# Side-chain changes in a nanobody against a Ciona death domain protein

The surface that the nanobody covered on this death domain-containing protein from Ciona combined helices with their neighbouring loops. It offered nonpolar side chains to pack against, along with several acidic groups and an arginine. All structures and effects described here came from a prediction model and may not reflect real binding.

Target sequence: MQEYVLIKMLRYAATKCPEDDFERICQKFKINGDDVTTIMSQEGKSFRDRLFKLFTIWRERQPVAPDVVQQKFIHAIDLVDLPRLVSQLRAITTYTKATRL

Starting nanobody: QVQLAESGGGLVQAGGSLRLSCAASGRIFRNLLMGWFRQAPGKERDFVAGIFWSSGTTYYADSVKGRFTITRDNYKNTLYLQMDSLKPEDTAVYYCKGLQFDSLSGEVYDVWGQGTLVTVSS

Numbering runs sequentially along each chain, without an antibody numbering scheme. Every change was made in the binder, and each mutant was compared with the current lead, initially the starting nanobody.

## R30L+F52Y

The binder's R30, in CDR1, formed a salt bridge with target D20, while F52, in CDR2, lay against target F22, E23, C26 and I31. For R30L+F52Y, predicted binding was far lower.

The mutant could not be placed reliably on the target. Leucine removed a charge pair and tyrosine added a hydroxyl at a largely nonpolar patch, so either could have been responsible.

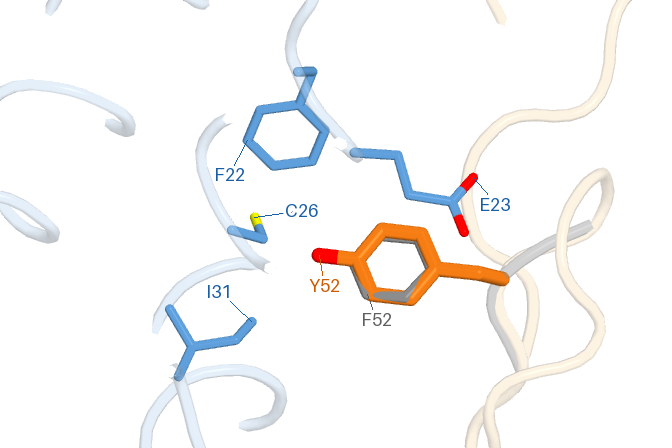
F52Y, overlaid on the earlier design's pose, with target F22, E23, C26 and I31; in close-ups the old side chain is gray, the new one orange and target residues blue. These views use one predicted model apiece and draw its polar contacts as dashes; the text follows the consensus of the predictions, so the two can differ.

## S55W

The binder's S55, in CDR2, was hydrogen-bonded to target E23. When binding was modelled for S55W, the result was near parity with the current lead.

Tryptophan rested against E23 and hydrogen-bonded to it through the backbone. The added packing may have offset the lost hydroxyl. Serine stayed.

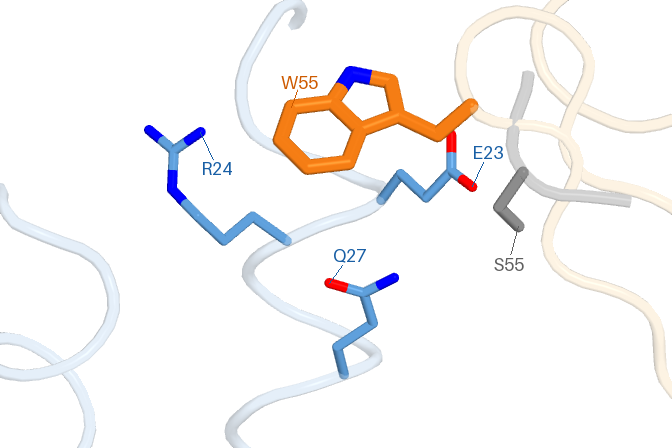
S55W with target E23, R24 and Q27.

## R30S+L99R

This mutant replaced the binder's R30, the partner of target D20, and L99 in CDR3, which grazed target I39 and R50. It brought a large loss of predicted affinity.

No dependable binding pose emerged. An arginine at 99 might have been repelled by target R50, but the D20 salt bridge was removed too, so the cause remained open.

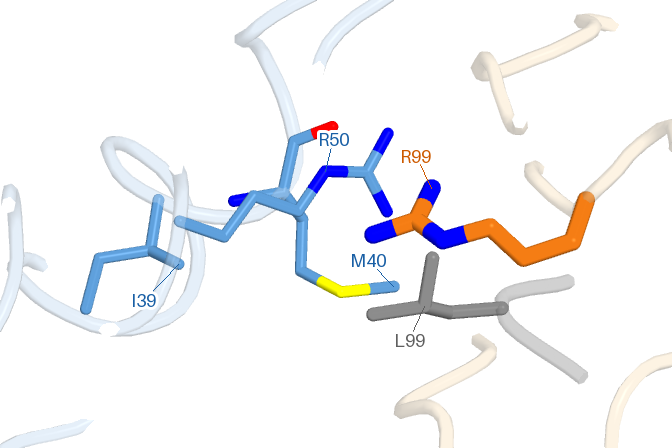
L99R with target I39, M40 and R50.

## Y59F

The binder's Y59, in CDR2, covered target N32, G33 and V36. Against the current lead, Y59F was computed to be about equivalent.

Phenylalanine covered the same residues, although binder F52 lost touch with target I31. The hydroxyl apparently contributed little, and the change was not kept.

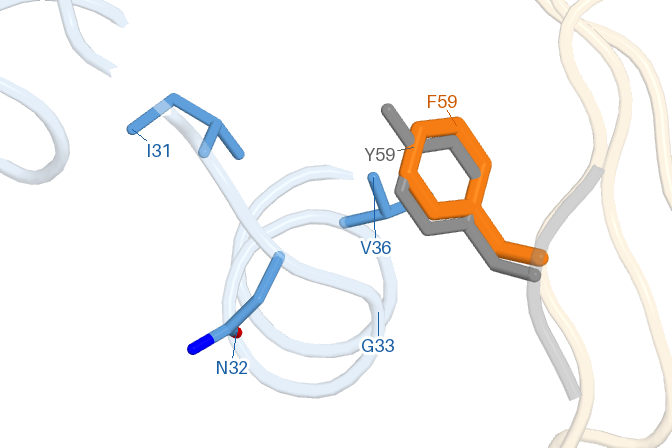
Y59F with target I31, N32, G33 and V36.

## T57I

The binder's T57, also in CDR2, only brushed target E23. Here T57I kept predicted binding steady.

Isoleucine leaned on target Q27, a polar side chain that probably offered little reward for extra hydrocarbon. The lead was unchanged.

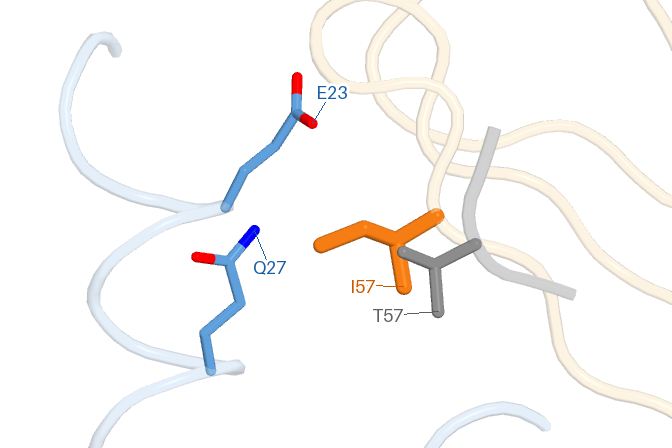
T57I with target E23 and Q27.

## E107Y

The binder's E107, in CDR3, made glancing contact with target S46 and F47. For E107Y, predicted binding was about the same.

Tyrosine found no lasting partner, and binder F52 lost its contact with target I31. Position 107 seemed too peripheral for an aromatic ring to help, and glutamate stayed.

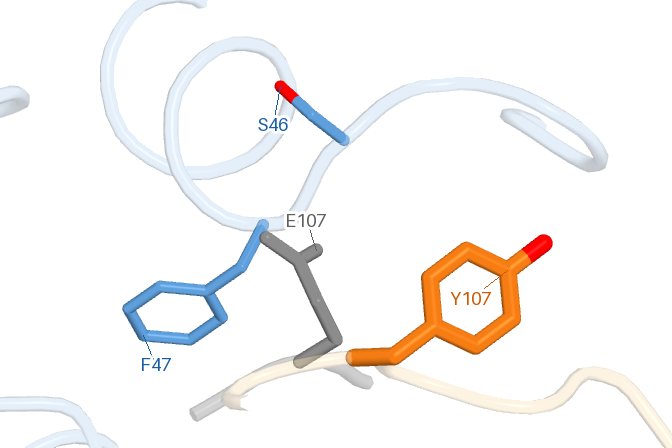
E107Y with target S46 and F47.

## T57Y+K97V

The binder's T57 lay at the edge of target E23. K97, in CDR3, packed against target M40, hydrogen-bonded to its backbone and formed a salt bridge with target E43, while sitting near the like charge of target R50. Modelled binding for T57Y+K97V fell far below that of the current lead.

The model found no trustworthy arrangement for the pair. Valine could supply neither of lysine's polar interactions, a plausible cause, though the bulky tyrosine may also have interfered.

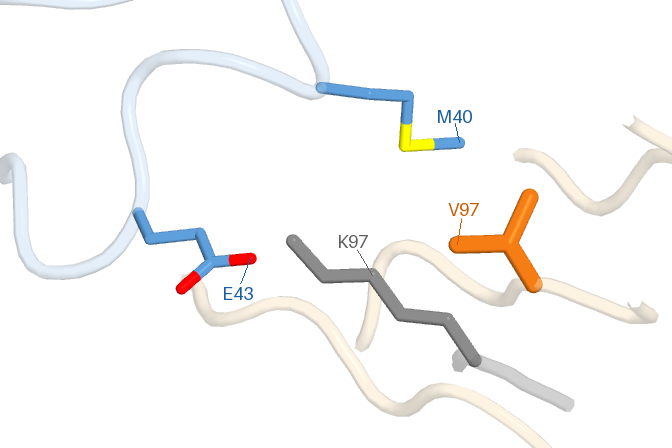
K97V with target M40 and E43.

## Y59N

This change removed the binder's aromatic ring from over target N32, G33 and V36. Y59N left predicted affinity roughly level.

Asparagine still touched G33 and V36. Binder F52 exchanged target I31 for V36, and binder L99 reached target M40, so neighbours may have compensated for the smaller residue. The lead kept tyrosine.

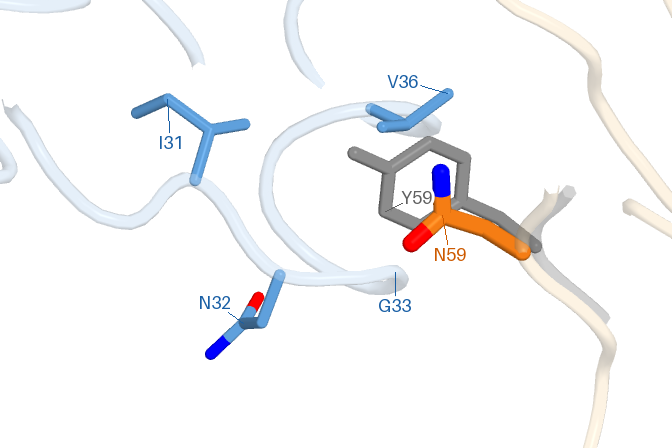
Y59N with target I31, N32, G33 and V36.

## G106S

The binder's G106, in CDR3, was only just within reach of target E19. Compared with the current lead, G106S was predicted to be about equal.

Serine was just as marginal to E19, and binder F52 again let go of target I31. The loop appeared to tolerate a small side chain without profiting from it, and glycine stayed.

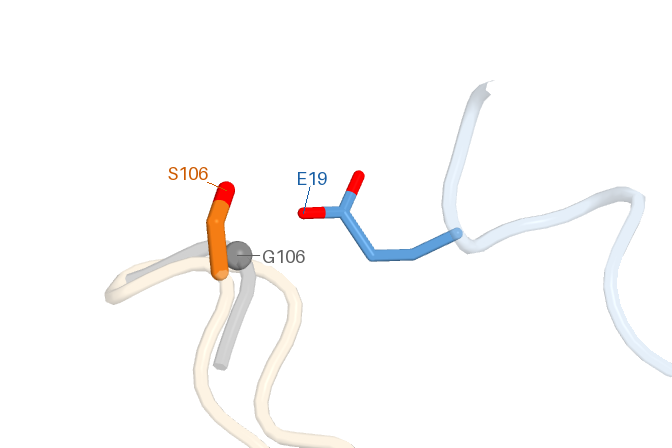
G106S with target E19.

## K97Q

The binder's K97 engaged both the side chain and backbone of target M40 and paired with target E43, close to target R50. Here K97Q lowered predicted binding.

Glutamine preserved the M40 interactions but lost the salt bridge. This suggested that attraction to E43 outweighed any repulsion from R50, which also fitted the result for T57Y+K97V. Lysine was retained.

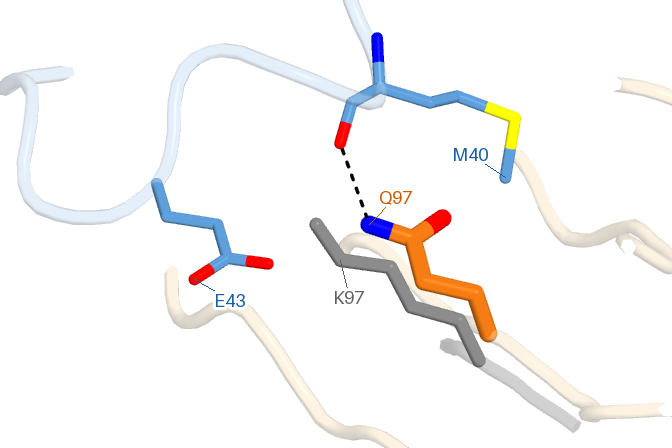
K97Q with target M40 and E43.

## Y59T+L99M

The binder's Y59 lay over target N32, G33 and V36, and L99 lightly touched target I39 and R50. For Y59T+L99M, predicted binding held steady.

Threonine contacted G33 and V36 and hydrogen-bonded to the G33 backbone, while methionine settled against target I39, M40 and R50. Binder F52 traded target I31 for V36. The new contacts may only have balanced those lost, and neither change was kept.

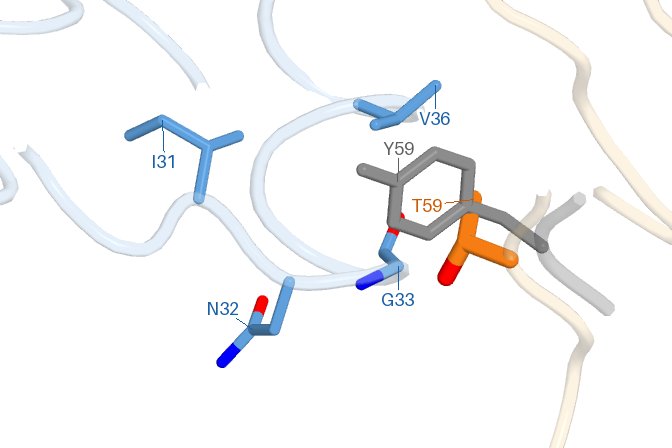
Y59T with target I31, N32, G33 and V36.

## Y59F+F101Y

Alongside the binder's Y59, which covered target N32, G33 and V36, this mutant altered F101 in CDR3, which rested on target E19. Modelled binding for Y59F+F101Y was on a par with the current lead.

F59 kept the old contacts, Y101 added a hydrogen bond to E19, and binder F52 lost target I31. The new bond may have gained little over bonds to water. The lead stood.

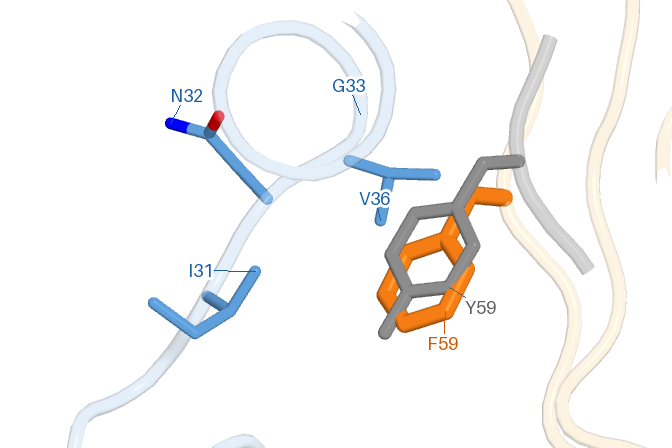
Y59F with target I31, N32, G33 and V36.

## F52H+D102L

The binder's F52 sat against target F22, E23, C26 and I31, whereas D102, in CDR3, had no persistent partner. F52H+D102L brought a gain in predicted affinity and became the current lead.

Histidine retained F22, E23 and C26, and leucine skimmed target E19. Binder N31 gained a hydrogen bond to target D20, L33 shifted from target V36 to F22, and L99 engaged target I39. Binder Y59 and V108 lost target G33 and F47, respectively.

A smaller, polar ring may have suited E23, and removing aspartate may have eased repulsion from E19 and D20. Neither change was tested alone, so the credit belonged to the pair.

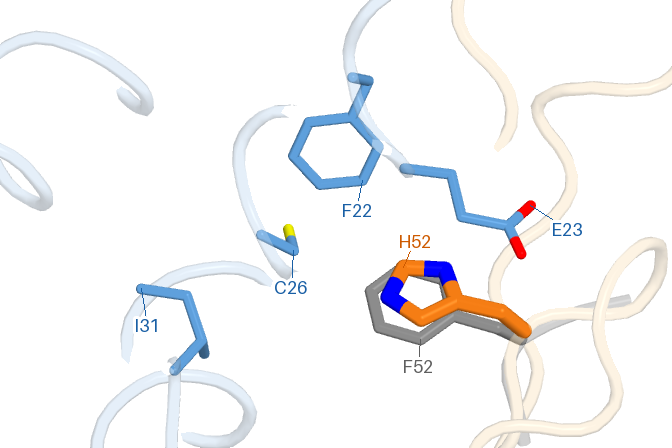
F52H with target F22, E23, C26 and I31.

## F101I

In the new lead, the binder's F101 nestled among target E19, F22, F47 and R50. Relative to that lead, F101I was predicted to bind less well.

Isoleucine reached only E19, and binder L99 lost target I39 amid other shifts. A broad ring, which tyrosine had preserved earlier, was probably needed to span the aromatic residues and the arginine. Phenylalanine stayed.

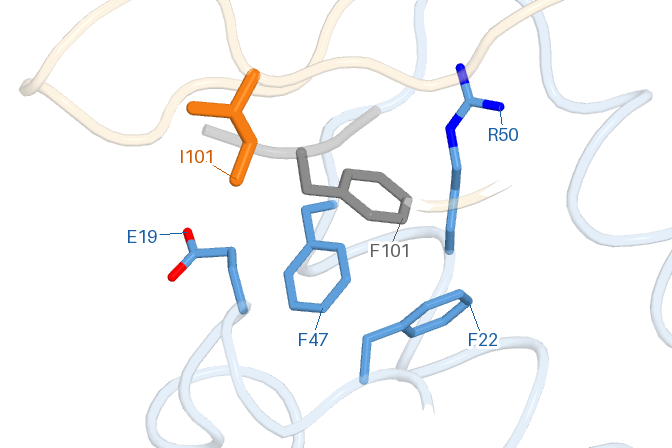
F101I with target E19, F22, F47 and R50.

## R30G+N31G

The binder's R30 now only grazed target D20, while its CDR1 neighbour N31 packed against D20 and hydrogen-bonded to it. Here R30G+N31G sharply lowered predicted binding.

Neither glycine held on to the target, and a new backbone hydrogen bond between binder G106 and target F47 did not compensate. Besides deleting side chains, adjacent glycines may have made CDR1 too flexible. Both changes were dropped.

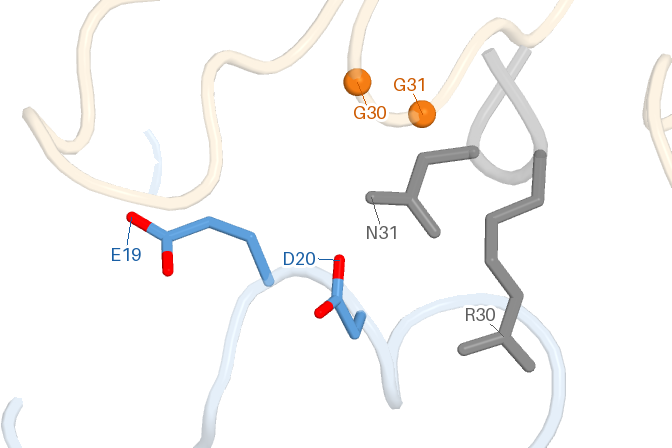
N31G and R30G with target E19 and D20.

## R30S

This mutant changed only the binder's R30, with its slight contact to target D20. For R30S, predicted binding was essentially unchanged, and the lead stayed.

Serine brushed target E23, and binder N31 lost its hydrogen bond to D20. Both that bond and the arginine therefore seemed dispensable in this lead. That cast suspicion on L99R in the earlier R30S+L99R mutant, although R30 had still formed a salt bridge in that background.

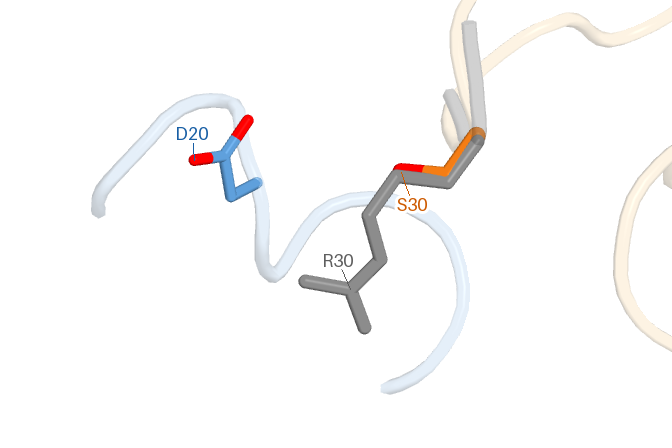
R30S with target D20.

## Y109D

The binder's Y109, in CDR3, had no stable contact with the target. Modelled binding for Y109D improved on the current lead, and the change was kept.

Aspartate made no stable contact either. Binder N31 gained packing with target F22, and L99 with target R50. Meanwhile, binder N31 and S103 lost hydrogen bonds to target D20, binder F47 left target T37, and binder D110 approached the like charge of target E43. These mixed shifts did not clearly explain the gain; an indirect effect on CDR3 shape was possible.

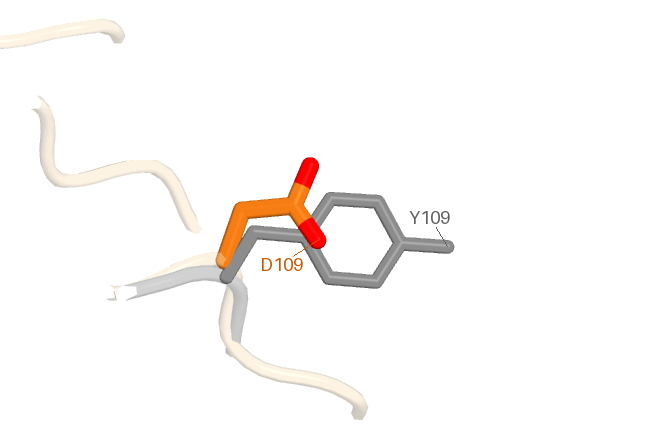
Y109D, with no target residue close enough to be drawn.

## The resulting design

The best design carried F52H+D102L+Y109D. It was predicted to bind far better than the starting nanobody, with moderate confidence in the modelled interface.

Final nanobody: QVQLAESGGGLVQAGGSLRLSCAASGRIFRNLLMGWFRQAPGKERDFVAGIHWSSGTTYYADSVKGRFTITRDNYKNTLYLQMDSLKPEDTAVYYCKGLQFLSLSGEVDDVWGQGTLVTVSS

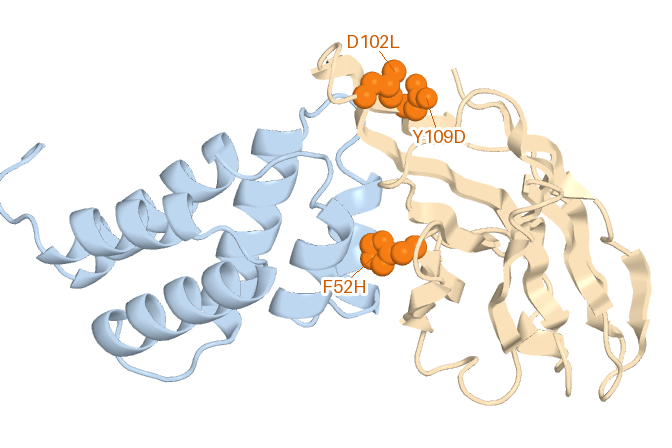
The whole final complex, with the target pale blue, the binder pale orange and side chains that differ from the start shown as orange spheres.

## What the predictions favored

The clearest preferences lay in the binder's CDR3: a positive side chain at 97 that reached target E43 and the M40 backbone, and an aromatic ring at 101 among target E19, F22, F47 and R50. Leucine or methionine at 99 suited target I39, M40 and R50. Histidine at 52, against target E23 and C26, was favored together with leucine at 102, as was aspartate at 109, away from direct contact.

Other binder residues supported the final interface but were never varied. L33 and framework F37 covered target M40, framework F47 lay on target G33 and V36, D110 paired with target R50, and framework W112 hydrogen-bonded to target E43. Binder positions 55, 57, 59, 106 and 107 accepted substitutions with no predicted gain.

The predictions argued against neutralizing K97, removing the ring at 101, or placing glycine at both 30 and 31. Arginine at 99, leucine at 30, and tyrosine at 52 or 57 also warranted caution, although each appeared only alongside another change.